A tyrosine stands out on one strand of the target, flanked by the much smaller side chains of a serine and a threonine. Around it, strands rich in valine and threonine run into loops bearing prolines and histidines. This surface belongs to a Zn-ribbon domain-containing OB-fold protein from Halobacteriales, and the design facing it is an 82-residue helical minibinder.

Target sequence: MNDGHDEFLDALESGDGYYLECTDGHGSLPPRVVCPHCGDRDLTETALPDTGSIDSYTVVHVPTPAFADEAPYVTAVADFGPVRLTGRVLADEESVEIGDEVSASVGGADESRSVVFEPR

Starting binder: GKHRRKLTLEQARRLLEGGFEQGLPEEELLYFMINVFRDFVEGNPESKEEKLREFVRLAREFAREYGYSEDIVYEFERYFRQ

Structure prediction before any mutation:
Amino acid sequence: MNDGHDEFLDALESGDGYYLECTDGHGSLPPRVVCPHCGDRDLTETALPDTGSIDSYTVVHVPTPAFADEAPYVTAVADFGPVRLTGRVLADEESVEIGDEVSASVGGADESRSVVFEPR
Amino acid sequence: GKHRRKLTLEQARRLLEGGFEQGLPEEELLYFMINVFRDFVEGNPESKEEKLREFVRLAREFAREYGYSEDIVYEFERYFRQ
């Protein structure tokens, strides 16, 4: 059962992406029920900003079997305000820089769905 | 150009935490950790053991924080200590 993650991906895919915000303004992702930063249980769904910026990235050369034909590819952590997302960047390694503006969407199908970033 | 693609500790830590926080399936997370660590040590093999200990410590901390079994961390460590 991964209800929260699937719901998160569904929302993101439909353009209604969100994160969980505690009363102190910290961000987290489903299925959190407690803020990992301060322990606050009062979490509210908050609209995910339209864009974020790449914070760090790596190139995947040793992929899982499911993505063997996709390697090499870039995976990044991107800042979307109080929350960070991790996903594959839909761009060649040489065109990716820390600080690049990206939007988040969903790539793949069925059980292979995951967050992807599209350069702006 | 010949750019260093070696991650700083801070960048590697952020990537590692991001994978755990995102809730990646265990197999994907294992491969993600392998690739992050590869980039972290690239060009500096002399410090690999020290960096591996650091990474294992961080990964265990994140596994505990984000509800993963520590088996994933054990498999990661074994991959590099063969």
């Amino acid at each position: 059962m991964n209800d929260g993650h699937d719901e998160f991906l569904d929302a993101l895919e439909s353009g209604d992406g969100y994160y969980l915000e505690c009363t102190d303004g910290h961000g987290s992702l489903p299925p959190r029920v407690v803020c990992p930063h301060c322990g606050d249980r009062d979490l509210t769904e908050t609209a995910l900003p339209d864009t974020g910026s790449i914070d760090s990235y790596t190139v995947v050369h040793v992929p899982t079997p499911a993505f063997a034909d996709e390697a090499p590819y870039v995976t990044a952590v991107a800042d979307f305000g109080p929350v960070r997302l991790t996903g594959r960047v839909l761009a060649d390694e040489e065109s990716v820089e820390i600080g690049d503006e990206v939007s988040a969407s969903v790539g793949g199908a069925d059980e292979s769905r995951s967050v992807v970033f599209e350069p702006r | 150009g010949k750019h260093r693609r070696k991650l700083t500790l801070e960048q590697a830590r952020r990537l590692l935490e991001g994978g755990f926080e995102q809730g990646l399936p265990e197999e994907e997370l294992l491969y993600f950790m392998i690739n992050v660590f590869r980039d972290f040590v690239e060009g500096n093999p002399e410090s690999k053991e020290e960096k591996l200990r650091e990474f294992v410590r961080l990964a265990r901390e994140f596994a505990r924080e984000y509800g993963y079994s520590e088996d994933i961390v054990y498999e990661f460590e074994r991959y590099f200590r063969q």

Each mutant is built on the best binder so far, the working design, and compared with it. All structures and outcomes here are computed predictions, with no experimental measurement behind them.

## Mutant 1: position 28

The binder's Glu28, in helix 2, grazes target Thr64 and Phe67. Does glycine in place of Glu28 raise binding?

Result: It doesn't; predicted binding is flat. Glycine makes no lasting contact and the binder shifts, its Glu17 trading a salt bridge with target Arg84 for one with Arg32. Gains and losses may cancel. Glu28 stays.

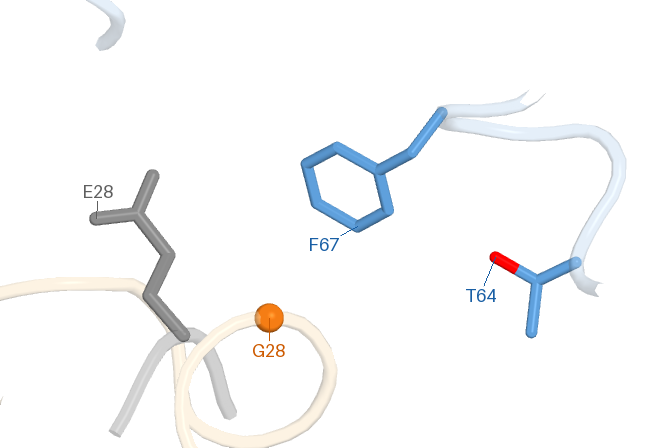
Glycine in place of Glu28 near target Thr64 and Phe67, with the old side chain gray, the new residue orange and the target blue. In every panel, a dashed line is a polar contact in that particular model; a bond that most other predictions lack is treated as absent in the text.

## Mutant 2: position 7

Leu7, in a binder loop, brushes that prominent target tyrosine, Tyr57. What's the verdict on phenylalanine in place of Leu7?

Result: Neutral, with modelled binding unchanged. The ring only skims target Ser56, Tyr57 and Thr58, probably burying too little surface to matter. Leucine stays.

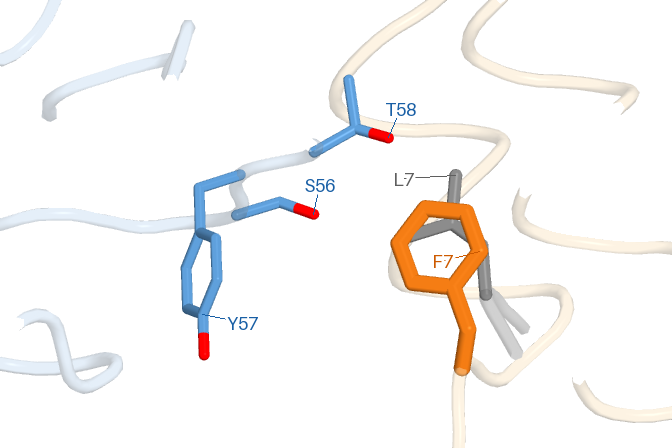
Phenylalanine in place of Leu7, beside target Ser56, Tyr57 and Thr58.

## Mutant 3: positions 18 and 19

In binder helix 1, the Gly18 backbone hydrogen-bonds to target Thr86, which Gly19 touches lightly. What is expected of alanine in place of both Gly18 and Gly19?

Result: Probably diminished binding. Ala18 meets target Val77 but loses the hydrogen bond, and binder Arg14 and Leu15 lose some packing. The added methyl groups may keep the helix from lying close. Both glycines stay.

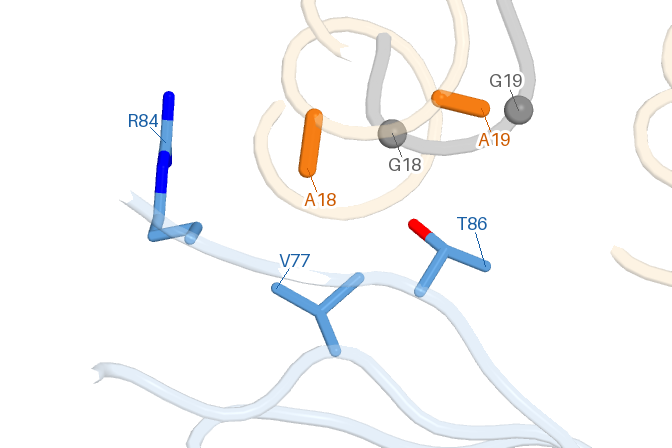
Alanines in place of Gly18 and Gly19, with target Val77, Arg84 and Thr86.

## Mutant 4: position 65

Glu65, in binder helix 3, just reaches target Pro36. Briefly, what does lysine in place of Glu65 do to binding?

Result: It improves it, by prediction, and Lys65 joins the working design. Lysine rests against target Pro36, while the backbone of binder Glu21 gains a hydrogen bond to target Arg32. Lysine's longer hydrocarbon stem plausibly suits the proline ring better.

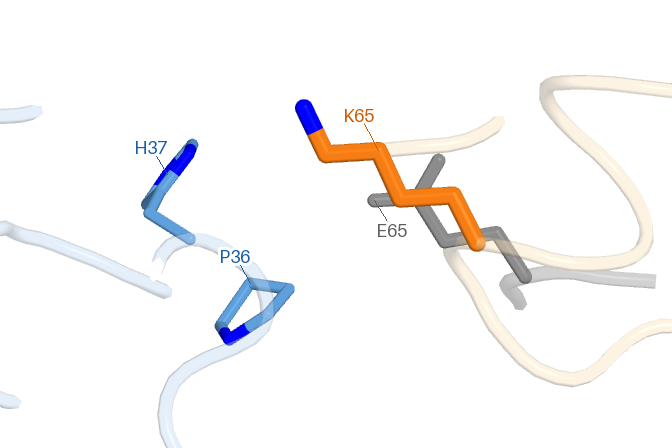
Lysine in place of Glu65, beside target Pro36 and His37.

## Mutant 5: positions 15 and 39

Binder Leu15, in helix 1, lies against target Ser56, Tyr57 and Val77; binder Asp39, in helix 2, hydrogen-bonds to target Thr58. With isoleucine in place of Leu15 and histidine in place of Asp39, is affinity gained or lost?

Result: Predicted affinity falls, and the pair is dropped. His39 keeps the hydrogen bond, while Ile15 exchanges target Val77 for Thr58. Isoleucine's branch near the backbone may fit less well, but the two effects cannot be separated.

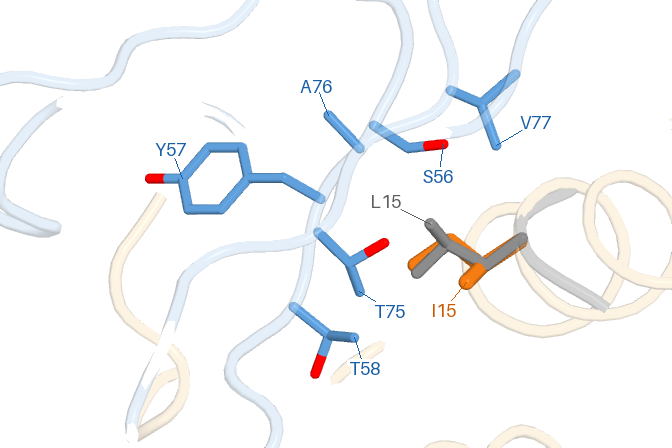
Isoleucine in place of Leu15, with target Ser56, Tyr57, Thr58 and Val77.

## Mutant 6: positions 15 and 39 again

Binder Leu15 still covers target Ser56, Tyr57 and Val77, and binder Asp39 still bonds to target Thr58. Does asparagine in place of Leu15, with valine in place of Asp39, raise binding?

Result: It doesn't; it lowers computed binding sharply. Asn15 hydrogen-bonds to target Ser56 but gives up leucine's packing, and valine's side chain cannot bond to Thr58. Losing both interactions is a likely cause. Neither replacement is kept.

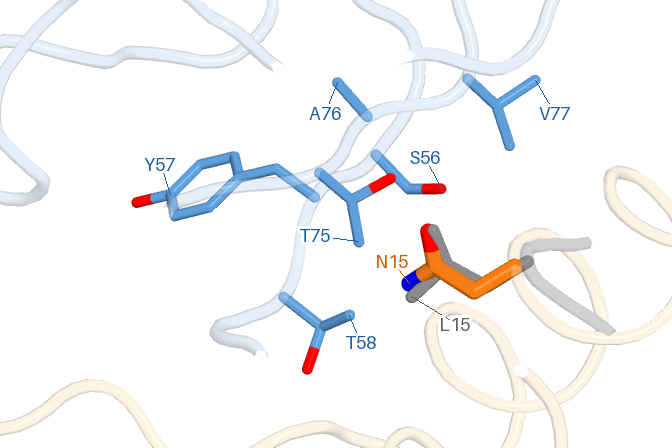
Asparagine in place of Leu15, with target Ser56, Tyr57, Thr58 and Val77.

## Mutant 7: positions 22 and 39

Gln22, in binder helix 1, leans on target Thr86 and hydrogen-bonds to its backbone; binder Asp39 holds target Thr58. What's the verdict on arginine in place of Gln22 and proline in place of Asp39?

Result: Neutral. Predicted binding is unchanged, so neither is adopted. Arg22 stays against Thr86 and bonds to target His5, while Pro39 loses the Thr58 bond. That bond may be dispensable, or arginine may compensate.

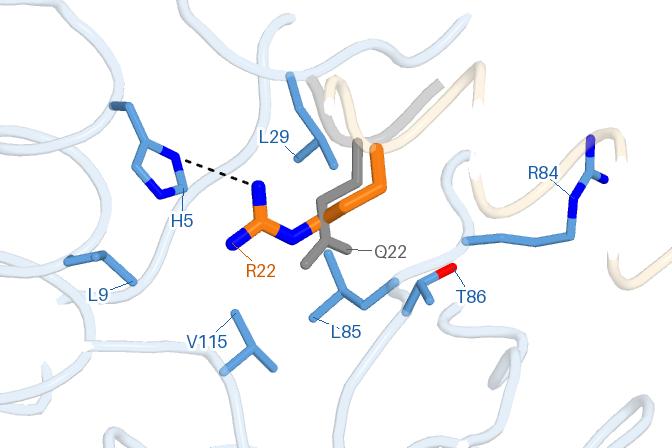
Arginine in place of Gln22, with target His5, Leu29 and Thr86.

## Mutant 8: positions 14 and 24

Arg14, in binder helix 1, forms a salt bridge with target Asp55; Leu24, in a binder loop, has no stable contact. What is expected of isoleucine in place of Arg14 and methionine in place of Leu24?

Result: Probably much stronger binding, and both enter the working design. Ile14 settles against target Ser56 and Val77, Met24 brushes target Thr86, and the backbone of binder Gln11 gains a hydrogen bond to Ser56. Nonpolar packing may be worth more here than a salt bridge competing with water, though neither replacement is tested alone.

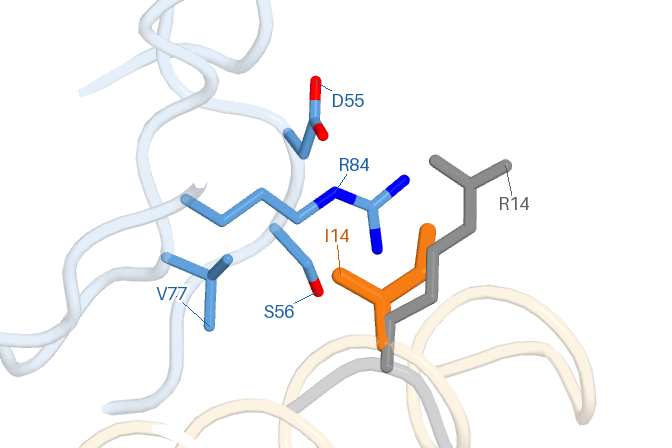
Isoleucine in place of Arg14, with target Asp55, Ser56, Val77 and Arg84.

## Mutant 9: position 64

Arg64, in binder helix 3, makes no persistent contact with the target. Briefly, how does lysine in place of Arg64 affect binding?

Result: No predicted effect. Lysine keeps the charge and is equally unengaged, so the target presumably sees little difference. Arg64 stays.

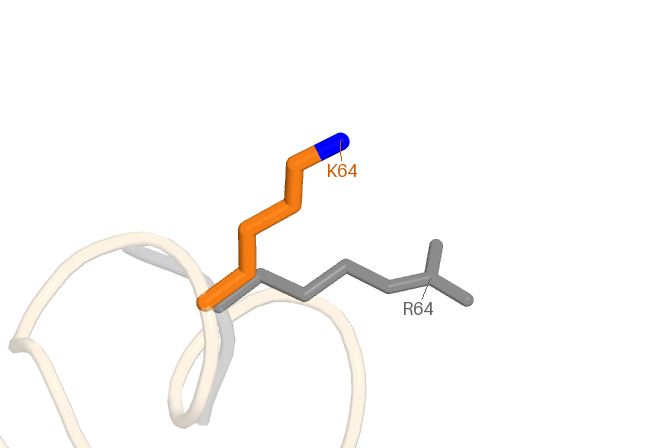
Lysine in place of Arg64, with no target residue near enough to draw.

## Mutant 10: position 22

Binder Gln22 both touches target Thr86 and bonds to its backbone. Does methionine in place of Gln22 gain or lose affinity?

Result: Neither; modelled affinity is unchanged. Methionine nestles among target Leu29, Leu85, Thr86 and Val115, and this hydrophobic contact seems to offset the missing hydrogen bond. Gln22 stays.

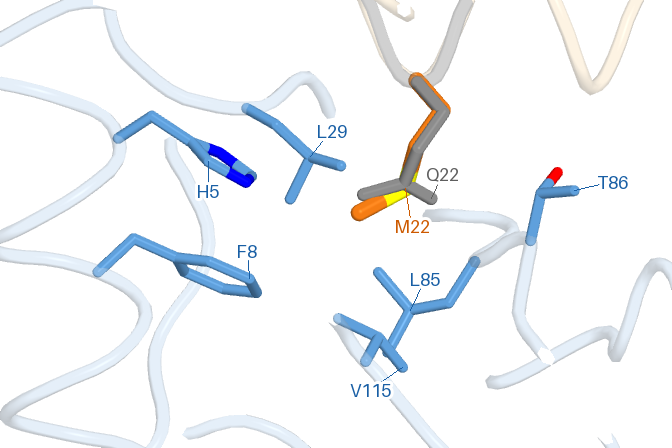
Methionine in place of Gln22, among target Leu29, Leu85, Thr86 and Val115.

## Mutant 11: position 15

In the working design, Leu15 now sits against target Ser56 and Tyr57. Does phenylalanine in place of Leu15 raise binding?

Result: It doesn't; predicted binding drops steeply, and leucine stays. The ring additionally reaches target Thr58, Thr75, Ala76 and Val77, but binder Gln11 and Ile14 lose their hold on target Ser56, and binder Phe32 leaves Thr58. The bulkier side chain probably wedges its neighbours away from the strand.

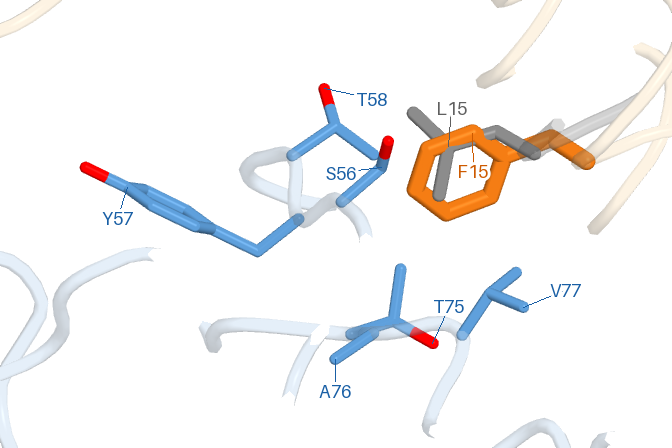
Phenylalanine in place of Leu15, with target Ser56 to Thr58 and Thr75 to Val77.

## Mutant 12: position 36

Val36, in binder helix 2, rests on target Thr58. What's the verdict on isoleucine in place of Val36?

Result: Neutral, with computed binding unchanged. Isoleucine touches Thr58 more lightly, while binder Phe32 picks up target Thr86. The extra carbon appears merely to redistribute packing. Val36 stays.

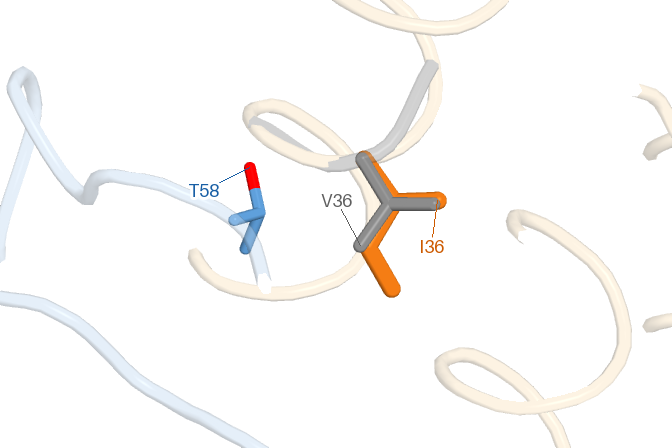
Isoleucine in place of Val36, beside target Thr58.

## Mutant 13: positions 2 and 32

Binder loop residue Lys2 grazes target His61, and Phe32, in binder helix 2, covers target Thr58 and Thr75. What is expected of proline in place of Lys2 and tyrosine in place of Phe32?

Result: Probably unchanged binding. Pro2 skims target Glu93 and Glu94, while Tyr32 keeps target Thr75 and swaps Thr58 for Thr86, apparently an even trade. Neither is carried forward.

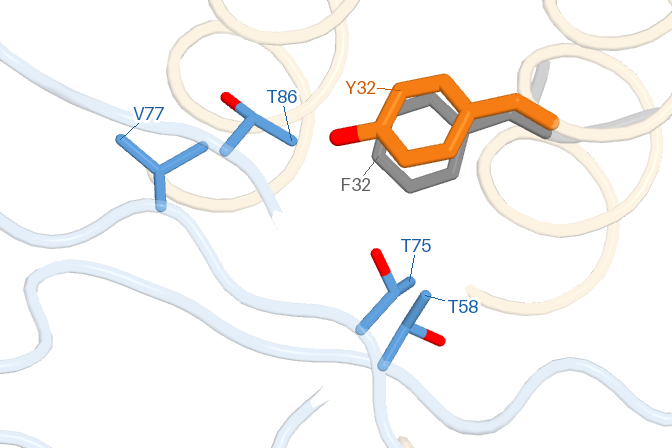
Tyrosine in place of Phe32, with target Thr58, Thr75, Val77 and Thr86.

## Mutant 14: positions 7 and 32

Binder Leu7 brushes target Ser56 and Tyr57, while binder Phe32 lies on target Thr58 and Thr75. Briefly, what do alanine in place of Leu7 and tyrosine in place of Phe32 do to binding?

Result: They impair it in the model, and both are dropped. Ala7 has no regular contact, and Tyr32 again meets target Thr75 and Thr86. Since tyrosine is tolerated in mutant 13, suspicion falls on lost bulk at position 7, although alanine is not tested alone.

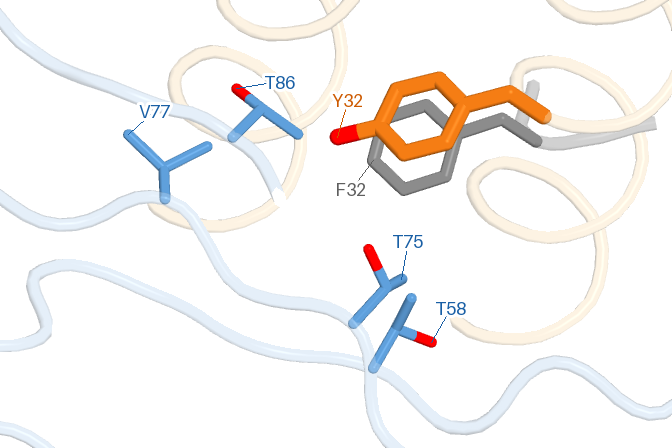
Tyrosine in place of Phe32 in this mutant, near target Thr58, Thr75 and Thr86.

## Mutant 15: positions 2 and 6

In the binder's opening loop, Lys2 just reaches target His61 and Lys6 has no stable partner on the target. With proline in place of both Lys2 and Lys6, is affinity gained or lost?

Result: Neither; predicted affinity holds level. The prolines do not engage the target, and binder Arg5 and Phe32 lose some packing. The contacts don't explain why that costs nothing. The lysines stay.

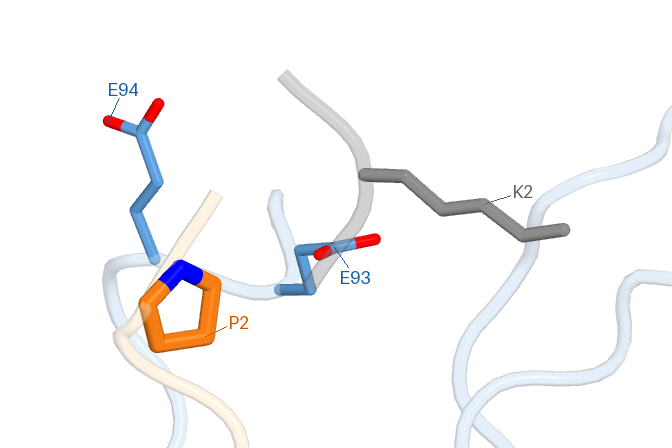
Proline in place of Lys2 near target Glu93 and Glu94, with the old binder overlaid on the new pose.

## Mutant 16: positions 3 and 5

In the same binder loop, His3 makes no lasting contact, while Arg5 lies along target Tyr57 and hydrogen-bonds to its backbone and side chain. Does proline in place of His3, with histidine in place of Arg5, raise binding?

Result: It doesn't; modelled binding is flat. Pro3 remains unengaged, and the new histidine keeps the Tyr57 interactions while adding target Val59. It seems to do arginine's job. Neither replacement is adopted.

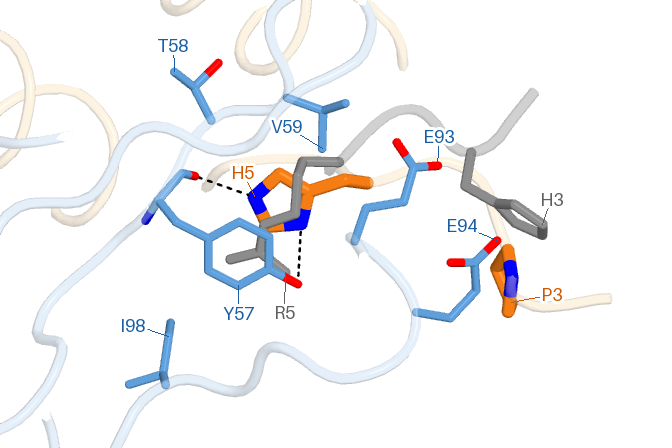
Histidine in place of Arg5 and proline in place of His3, with target Tyr57, Val59, Glu93 and Glu94.

## Mutant 17: position 5

Binder Arg5 remains paired with target Tyr57. What's the verdict on histidine in place of Arg5 alone?

Result: Neutral, with no change in predicted binding. Histidine again bonds to target Tyr57 and lies against it and Val59, suggesting that a flat, hydrogen-bonding group suffices without arginine's full charge. Arg5 stays.

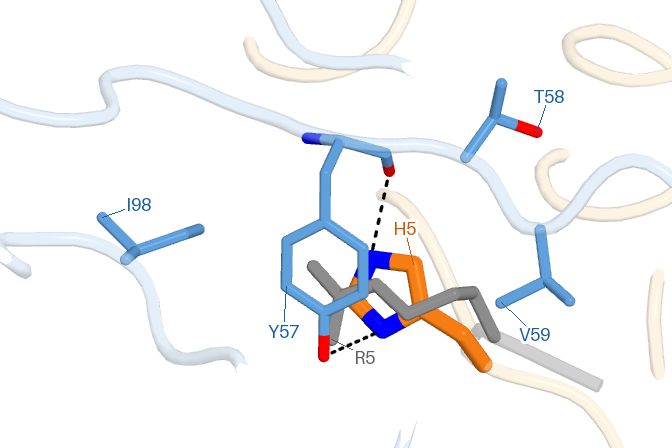
Histidine in place of Arg5, with target Tyr57, Thr58, Val59 and Ile98.

## Mutant 18: position 22 again

Binder Gln22 reaches across to target Thr86 and its backbone. What is expected of serine in place of Gln22?

Result: Probably unchanged binding. Serine loses the hydrogen bond and makes only glancing contacts, but binder Met24 settles onto target Thr86 and binder Leu15 onto target Val77. Neighbours may take up the slack. Gln22 stays.

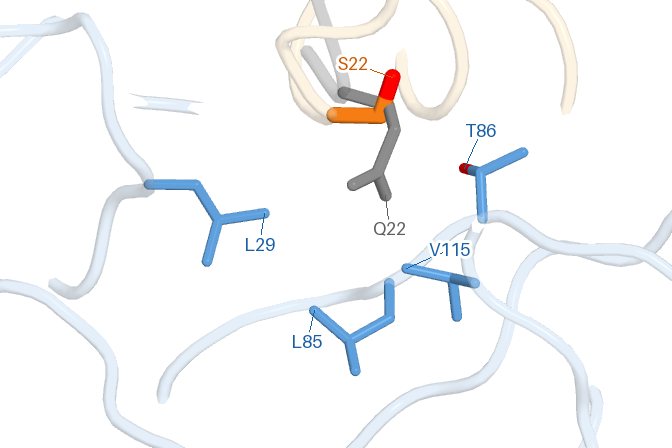
Serine in place of Gln22, with target Leu29, Leu85, Thr86 and Val115.

## Mutant 19: positions 24 and 66

Binder Met24 brushes target Thr86, and Tyr66, in binder helix 3, sits against target Pro36. With arginine in place of both Met24 and Tyr66, is affinity gained or lost?

Result: Predicted affinity falls heavily, and both are rejected. Arg24 lies against target His5 and Thr86. Arg66 keeps Pro36 but brings its positive charge near target Arg32, and binder Lys65 loses a hydrogen bond to target His37. Repulsion is a plausible cause, though Arg24 may contribute.

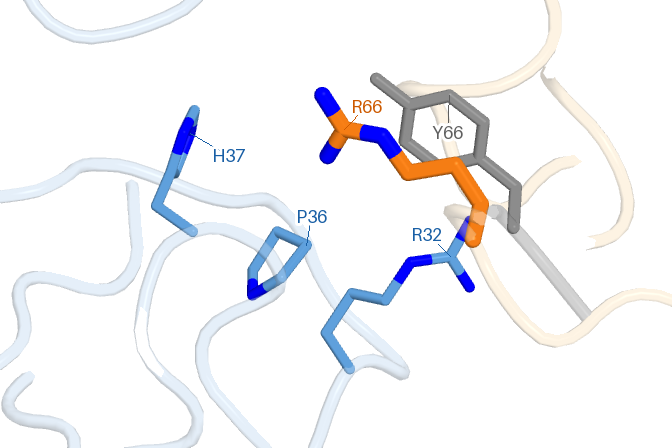
Arginine in place of Tyr66, with target Arg32, Pro36 and His37.

## What this target wants

The best design overall is mutant 8, predicted to bind far better than the start. It carries isoleucine in place of Arg14, methionine in place of Leu24 and lysine in place of Glu65.

Final binder: GKHRRKLTLEQARILLEGGFEQGMPEEELLYFMINVFRDFVEGNPESKEEKLREFVRLAREFARKYGYSEDIVYEFERYFRQ

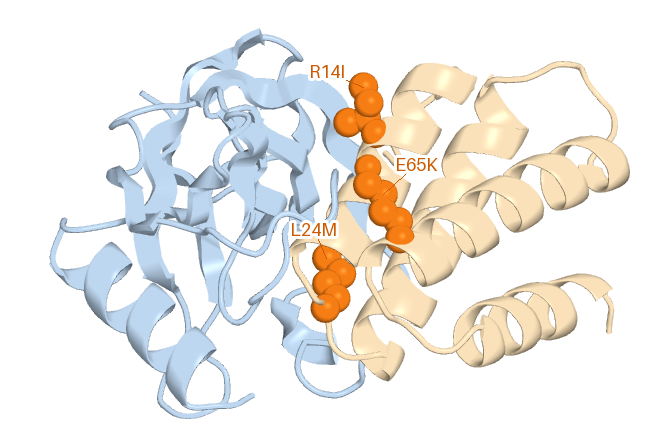
The final complex, with the target pale blue, the binder pale orange and side chains that differ from the start as orange spheres.

The predictions favor a first helix lying close against the target's strands. Binder Ile14 and Leu15 supply medium-sized nonpolar side chains for target Ser56, Tyr57 and Val77, while the backbones of binder Gln11, Gly18 and Glu21 bond to target Ser56, Thr86 and Arg32, respectively. Position 15 looks demanding: every mutant lacking its leucine fares worse, although only phenylalanine is tested alone.

On helix 2, an aromatic ring at 32 and a branched nonpolar residue at 36 cover target Thr58 and Thr75. Binder Tyr31 and Asn35, never varied, engage the target from Val60 to Thr64. On helix 3, the predictions prefer lysine to glutamate at 65, beside Tyr66, facing target Pro36 and His37. Binder position 5 can hold target Tyr57 with either arginine or histidine, and position 22 accepts quite different chemistries.

The models argue against a bulky ring at 15, against enlarging both glycines at 18 and 19, and, more tentatively, against shrinking Leu7 or placing a positive charge at 66 near target Arg32. They favor side chains that fit this surface while leaving their neighbours' contacts intact.